# Designing a minibinder for a DUF427 domain-containing protein

The target is a DUF427 domain-containing protein from Trichosporonaceae.

Target sequence: MLNKPGDIDIRPSKVHVQVYSQRGALLADSSSPVELDEFRCPTRYYLPRDDVKWDQLEKTDTVTKCPYKGTCDLYWAAKDDELAKPIAWEYADPLPAVDAIKGRVAFWNEQVKLLIDGVEWRKGNEQSHKGQK

Starting binder sequence: QFNLDYGDMSEEELDEILDRAVTITVTVPKEKGDEPKIKEATVKFYDYDDKLLKEVNVEVLFENGRLILIIEGHEQSQKIAPGETVTLPPIINP

Here is the predicted structure of the unmutated complex.
Amino acid sequence: MLNKPGDIDIRPSKVHVQVYSQRGALLADSSSPVELDEFRCPTRYYLPRDDVKWDQLEKTDTVTKCPYKGTCDLYWAAKDDELAKPIAWEYADPLPAVDAIKGRVAFWNEQVKLLIDGVEWRKGNEQSHKGQK
Amino acid sequence: QFNLDYGDMSEEELDEILDRAVTITVTVPKEKGDEPKIKEATVKFYDYDDKLLKEVNVEVLFENGRLILIIEGHEQSQKIAPGETVTLPPIINP
């Protein structure tokens, strides 16, 4: 049950995840996600680095510090986005509680076209505070 | 448990905005100067269809050329020039 800040559920998955920029460039394609559910967030899909299309991404200078997941200083934007909005991140050294996401790349569902088993994700079709398992 | 003054928004209104917003922008005024704190920055919240949900003026921290924003214990920072608008991740993730 995810009912307060810091409540996190993590699970390996075999759903097929495809990520496209808002302009249609393929950013990632994976069938080996690690799913992370967090209080007040949609499910985030953490993908192996090898499944990411790095020639479509550019590094940004965003840094975040989360009390539950740790510091993240690896953020990327789609190269085809003139505003270079950070839309993807990687925790190189997450806190122990979320070690399973270490070295994996996640994308904001809200900032990309995200397909889960061929079905386009839409905000409101997946509860951000549900933990299934 | 917010670390920034969101103007006159109620906690309930903020929760509704945070549940709908997918894009957040922050604009730093050109007159930030050398002070350690920016007096006001404009924050705009947008939904999935790029519709403006809310615009507020809040104080933000500015240090060493970086905008620093702390929301619900989560710190975000990035480089910003005077008068620039930057886009932030959703407030409580990653």

All structures and effects on binding described here are computed predictions, not laboratory measurements.

## 1. Asn93→Glu

Should Asn93→Glu in the binder be avoided?

Result: Yes, predicted binding drops relative to the parent, meaning the best design so far. The loop residue Asn93 rests against target Cys41, whereas glutamate only grazes target Arg40, Cys41 and Glu110. Binder Thr23 also loses its hydrogen bond to target Gln111. The added charge finds no salt bridge, which may leave it poorly compensated. The starting design remains the parent.

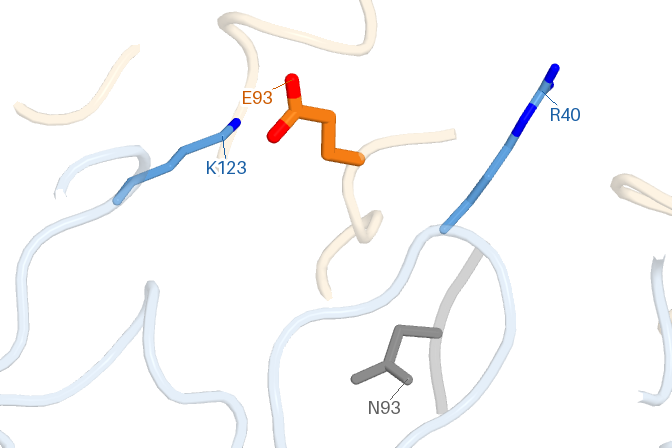
Asn93→Glu with target Arg40 and Lys123, the old binder overlaid on the new pose (old side chain gray, new one orange, target residues blue). Dashes in these pictures mark polar contacts in a single prediction; the text goes by what most predictions agree on, which may be fewer bonds.

## 2. His74→Glu

Is His74→Glu a help, a hindrance or neither for binding the target?

Result: A hindrance, according to the prediction. In binder strand 5, histidine lies against target Cys66, Pro67 and Tyr68. Glutamate contacts target Thr64 and Cys66 instead, and binder Asn93 leaves target Cys41. A negative charge probably suits this largely nonpolar patch poorly.

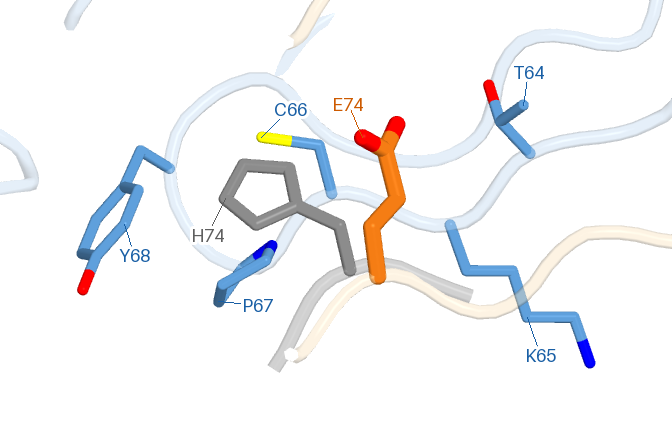
His74→Glu with target Thr64, Lys65, Cys66, Pro67 and Tyr68.

## 3. Glu75→Gln

How is Glu75→Gln expected to affect binding?

Result: Binding is likely comparable to the parent's, and Glu75 stays. Glutamine keeps this strand 5 position's backbone hydrogen bond and packing with target Lys65 but gives up the salt bridge. The charge pairing therefore seems dispensable when the side chain keeps its shape.

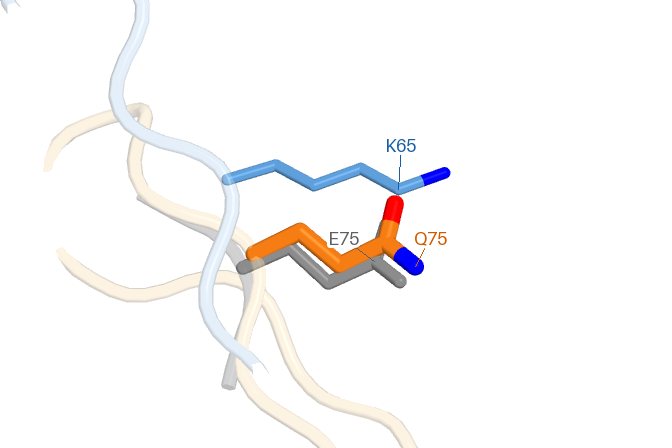
Glu75→Gln with target Lys65.

## 4. Ser77→Glu

Should Ser77→Glu be avoided?

Result: Yes, predicted binding drops sharply. Ser77, also in strand 5, hydrogen-bonds backbone to backbone with target Val63. The variant cannot be placed reliably on the target, so there are no new contacts to interpret. One possibility is that a longer side chain interferes with the strand pairing.

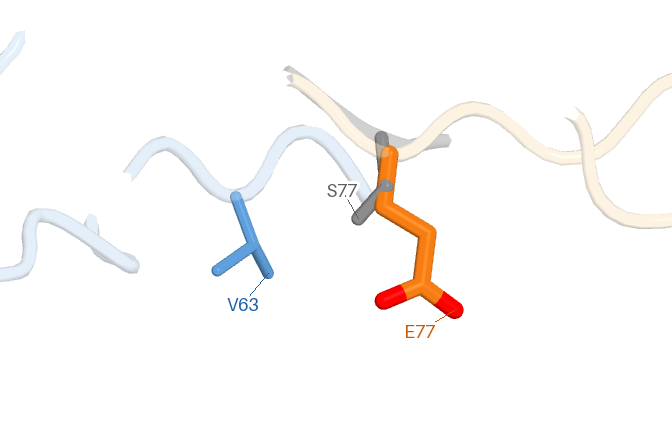
Ser77→Glu with target Val63.

## 5. Leu52→Lys

What is the verdict on Leu52→Lys: help, hindrance or neither?

Result: Neither, really, as modelled, so Leu52 stays. This binder loop position has no consistent contact with the target as leucine or as lysine, which may be why exchanging a hydrophobic side chain for a charged one matters little.

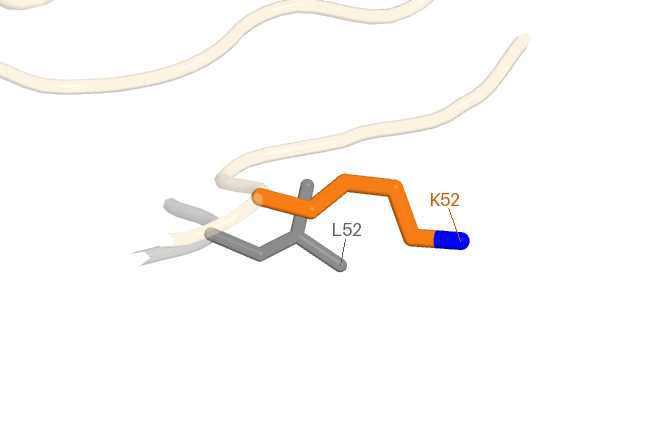
Leu52→Lys, with no target residue near enough to draw.

## 6. Ile91→Leu

What binding outcome is expected for Ile91→Leu?

Result: Predicted binding improves, and this variant becomes the parent. Neither isomer holds a contact with the target from this loop, but the neighbours change. Binder Pro89 now meets target Pro86, while binder Ile92 gains a backbone hydrogen bond to target Trp108 and contact with Glu110.

Elsewhere, the binder gives up Asp15's salt bridge with target Arg40, Val22's contact with target Glu110 and Thr23's hydrogen bond to target Gln111. Moving the side chain's branch away from the backbone may let the loop settle more favorably.

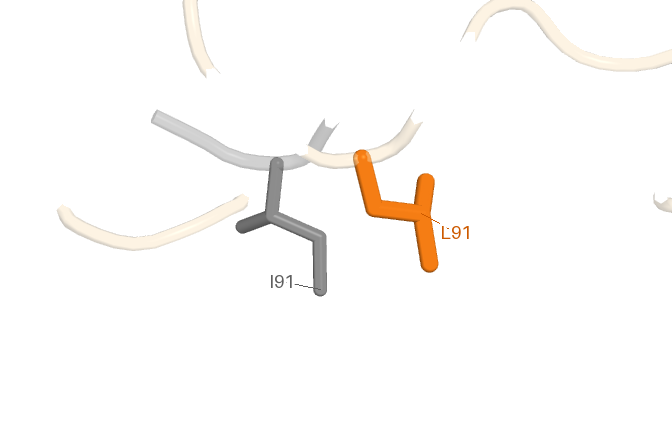
Ile91→Leu, with no target residue close enough to show.

## 7. Thr87→Phe

Is Thr87→Phe a mutation to avoid?

Result: Not necessarily; it is predicted to be neutral, and Thr87 stays. In strand 6, threonine hydrogen-bonds to the backbone of target Leu83 and leans on Lys85. Phenylalanine cannot form that bond but lies against both residues. Other contacts come and go, including a new salt bridge from binder Asp19 to target Arg40, and the exchanges appear to balance.

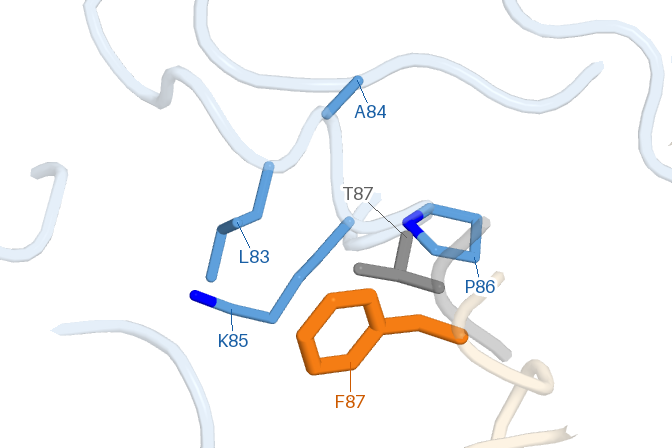
Thr87→Phe with target Leu83, Ala84, Lys85 and Pro86.

## 8. Glu75→His

Does Glu75→His help binding, hinder it or do neither?

Result: It hinders predicted binding. In the current parent, Glu75 has a backbone hydrogen bond and packing with target Lys65, and histidine keeps only the bond. Binder Pro90 and Ile92 also lose interactions with target Trp108. Since glutamine is tolerated, a ring may fit alongside the lysine less well than a flexible polar chain does.

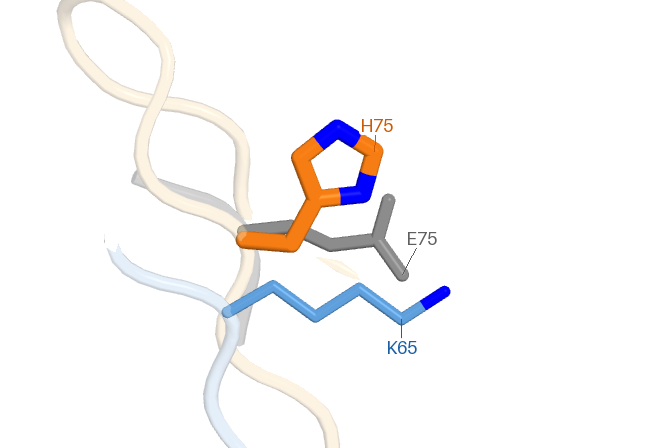
Glu75→His with target Lys65.

## 9. His74→Asn

How is His74→Asn expected to compare with the parent?

Result: Predicted binding is comparable, and His74 stays. Asparagine retains contact with target Cys66 but not with Pro67 or Tyr68. Glutamate loses those same contacts and fares worse, suggesting that its charge or length is the problem, more than the missing ring.

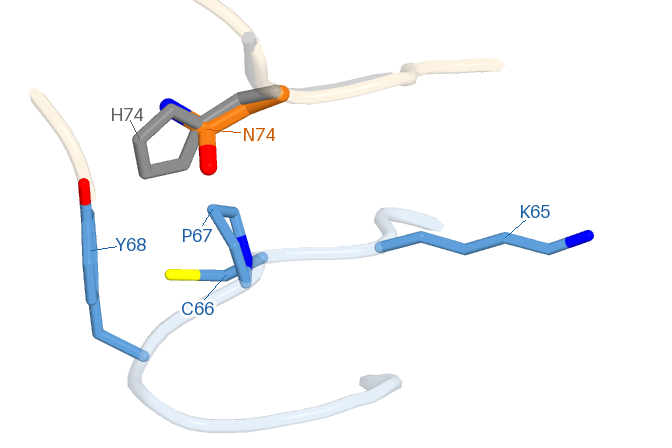
His74→Asn with target Lys65, Cys66, Pro67 and Tyr68.

## 10. Pro89→Asn

Should Pro89→Asn be avoided?

Result: Yes, modelled binding weakens. This strand 6 proline nestles against target Thr62, Pro86 and Trp108, of which asparagine reaches only Trp108. Neighbouring binder Pro90 also parts from target Trp108 and Gln111. Proline's nonpolar ring and constrained backbone probably suit this surface better than a polar amide.

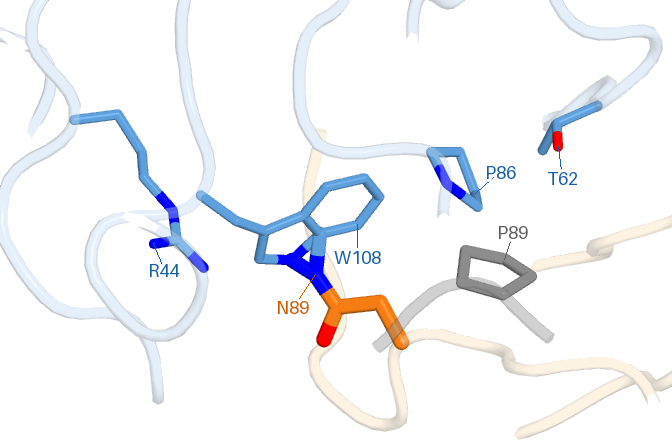
Pro89→Asn with target Arg44, Thr62, Pro86 and Trp108.

## 11. Glu75→Phe

Is Glu75→Phe a help, a hindrance or neither?

Result: A hindrance to computed binding. Phenylalanine preserves both the backbone hydrogen bond and the packing with target Lys65, so local contacts do not explain the drop. Among shifts farther away, binder Pro89 leaves target Pro86 and binder Ile92 loses its bond to target Trp108. As with histidine, a ring here may unsettle the wider fit.

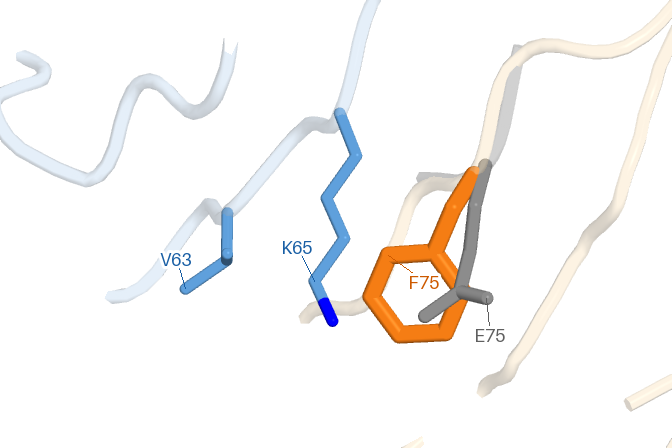
Glu75→Phe with target Val63 and Lys65.

## 12. Pro94→Leu

What is the expected outcome of Pro94→Leu?

Result: Predicted binding is much like the parent's, so Pro94 stays. The binder's last residue makes a backbone hydrogen bond to target Lys69 and sits against target Tyr75, Trp89 and Trp108. Leucine has no lasting contact at all. Although proline often pairs well with aromatic rings, these terminal contacts appear expendable.

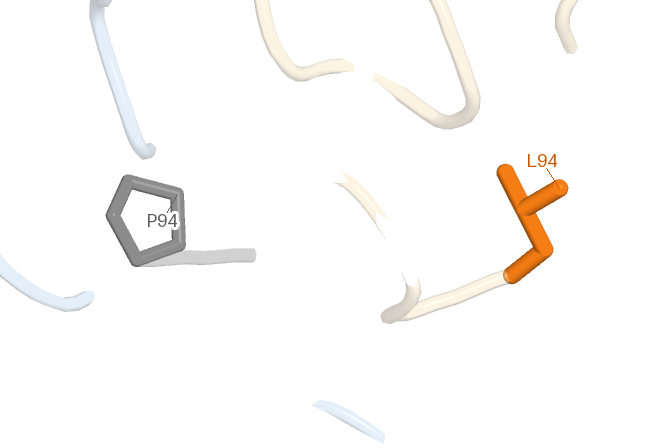
Pro94→Leu, with the old binder overlaid on the new pose and no target residue near enough to draw.

## 13. Thr23→Ser

Is Thr23→Ser best avoided?

Result: Yes, predicted binding falls. In the current parent, this strand 1 threonine rests on target Lys85, while serine only brushes target Lys85 and Gln111. Serine keeps the hydroxyl but lacks the methyl group, which may supply useful packing or help steady the strand.

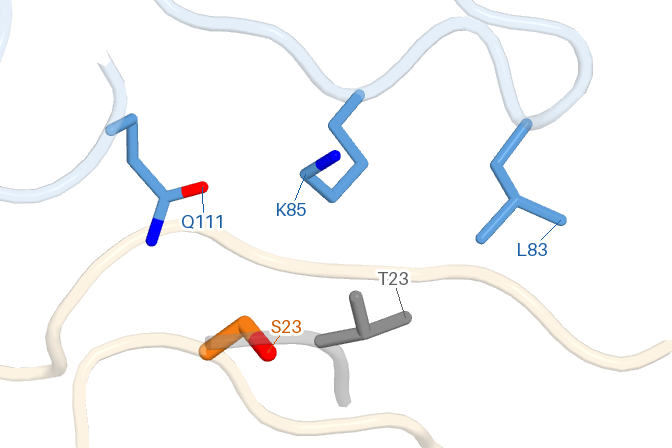
Thr23→Ser with target Leu83, Lys85 and Gln111.

## 14. Ser77→Met

What is the verdict on Ser77→Met: help, hindrance or neither?

Result: A large hindrance to predicted binding. Methionine keeps the backbone hydrogen bond to target Val63 and adds packing against it, but binder Arg66 and Lys79 lose their hydrogen bonds to target Asp61. Together with the glutamate result, this suggests that position 77 needs a small side chain for the surrounding interface to seat properly.

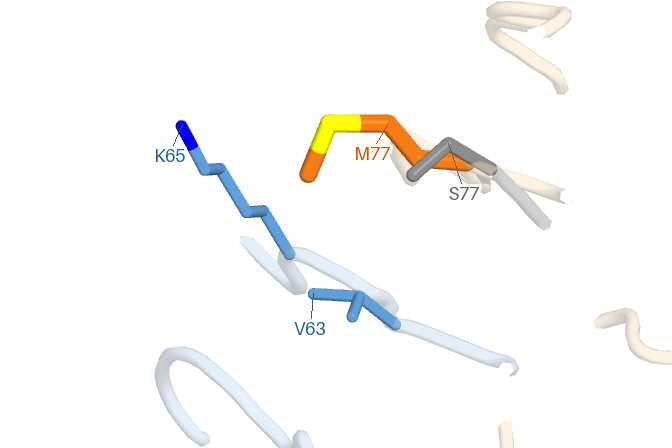
Ser77→Met with target Val63 and Lys65.

## 15. Gly73→Asn

How is Gly73→Asn expected to affect binding?

Result: Modelled binding is comparable to the parent's, and Gly73 stays. Either residue in this binder loop only skims target Lys65 and Pro67, while contacts elsewhere are both gained and lost. The position seems to have room for an amide without offering it a partner.

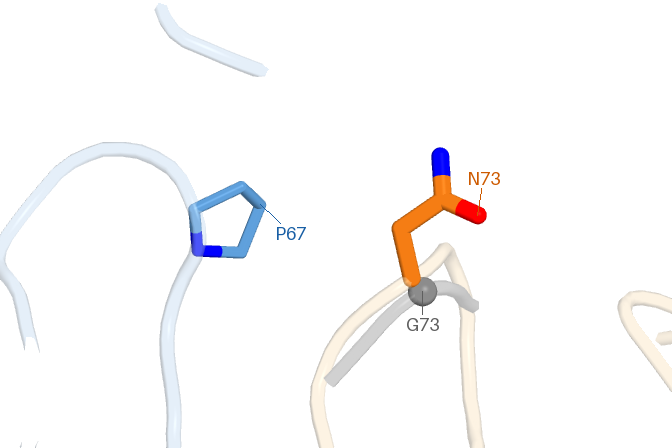
Gly73→Asn with target Pro67.

## 16. Arg66→Tyr

Should Arg66→Tyr be avoided?

Result: Yes, predicted binding falls steeply. From binder strand 4, arginine donates a hydrogen bond to the backbone of target Asp61. The tyrosine variant has no dependable bound arrangement, so its contacts are unknown. A rigid, neutral ring plausibly cannot replace arginine's reach and positive charge beside this acidic loop residue.

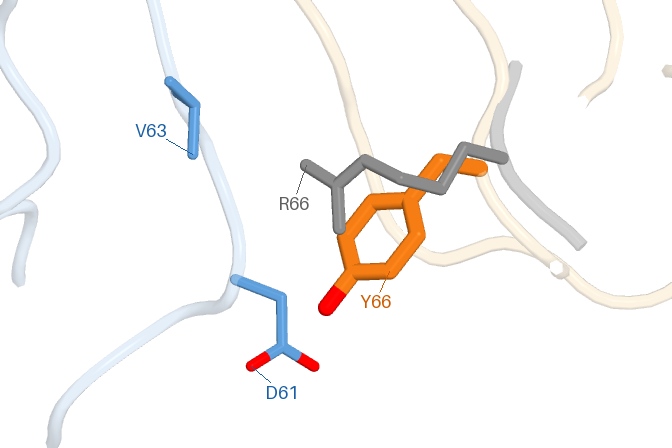
Arg66→Tyr with target Asp61 and Val63.

## 17. Glu72→Trp

Does Glu72→Trp help, hinder or do neither?

Result: It hinders modelled binding. Neither the parent's glutamate nor the tryptophan engages the target consistently from this loop. Elsewhere, binder Ile92 loses its hold on target Trp108 and Glu110, and binder Asn93 loses a backbone hydrogen bond to target Arg44. The effect may be indirect, since no local contact accounts for it.

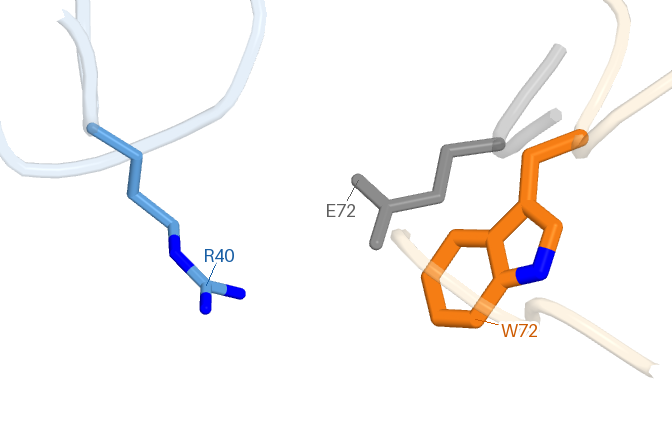
Glu72→Trp with target Arg40.

## 18. Asn93→Thr

What binding outcome is expected for Asn93→Thr?

Result: Predicted binding is about the same, so Asn93 stays. Its backbone hydrogen bond to target Arg44 gives way to glancing contacts with target Glu38, Cys41, Arg44, Lys69 and Trp108. That bond seems inessential, and the earlier glutamate penalty may reflect charge or length more than the loss of asparagine.

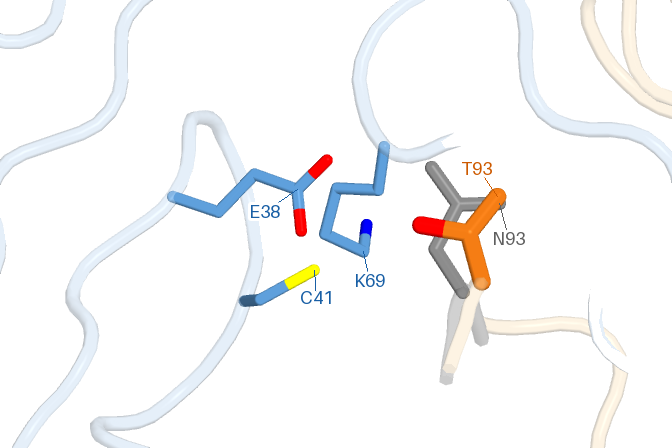
Asn93→Thr with target Glu38, Cys41 and Lys69.

## 19. Pro90→Trp

Should Pro90→Trp be avoided?

Result: No, it boosts predicted binding, and this variant becomes the parent. The loop proline touches target Trp108 and Gln111, yet tryptophan has no persistent target contact, so direct packing does not explain the gain.

Binder Asp19 gains a backbone hydrogen bond to target Lys123, and binder Val22 settles against target Glu110 and Lys123. Meanwhile, binder Ile92 releases target Trp108 and Glu110, and binder Asn93 loses its bond to target Arg44. Removing proline's backbone constraint may allow a better overall fit.

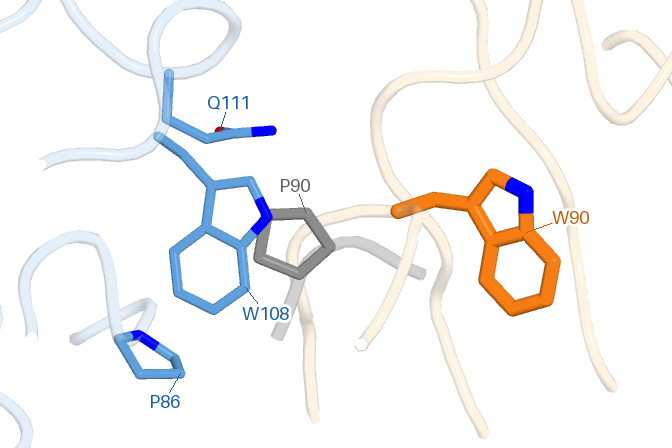
Pro90→Trp with target Pro86, Trp108 and Gln111.

## Which design comes out best?

The best design carries Pro90→Trp/Ile91→Leu. It is predicted to bind far better than the starting design, and its interface is modelled with confidence.

Final binder sequence: QFNLDYGDMSEEELDEILDRAVTITVTVPKEKGDEPKIKEATVKFYDYDDKLLKEVNVEVLFENGRLILIIEGHEQSQKIAPGETVTLPWLINP

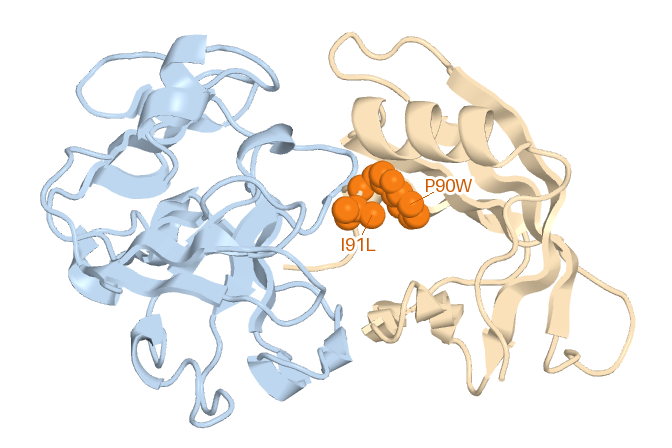
The whole final complex, with the target pale blue, the binder pale orange and the side chains changed by Pro90→Trp/Ile91→Leu as orange spheres.

## What does this target want from a binder?

The predictions favor a binder strand that pairs with the target's, through backbone hydrogen bonds from binder Glu75 to target Lys65 and from binder Ser77 to target Val63. Alongside, binder Arg66 and Lys79 hold target Asp61. A small residue at binder position 77 and arginine at 66 appear most important to keep. Position 75 suits a flexible glutamate or glutamine, and 74 accepts histidine or asparagine.

They also favor compact packing nearby, with binder Pro89 against target Pro86 and Trp108, and binder Val22 and Thr23 beside target Gln111. Tryptophan at binder position 90 and leucine at 91 improve predicted binding, probably through loop conformation. In the final design, it is Leu91's backbone that hydrogen-bonds to target Trp108. Binder positions 52, 73, 87 and 94 each tolerate the replacement tried, and 93 tolerates threonine.

The predictions argue most strongly against long side chains at binder position 77 and tyrosine at 66. They also disfavor aromatic rings at 75, glutamate at 74 or 93, asparagine at 89, serine at 23 and tryptophan at 72.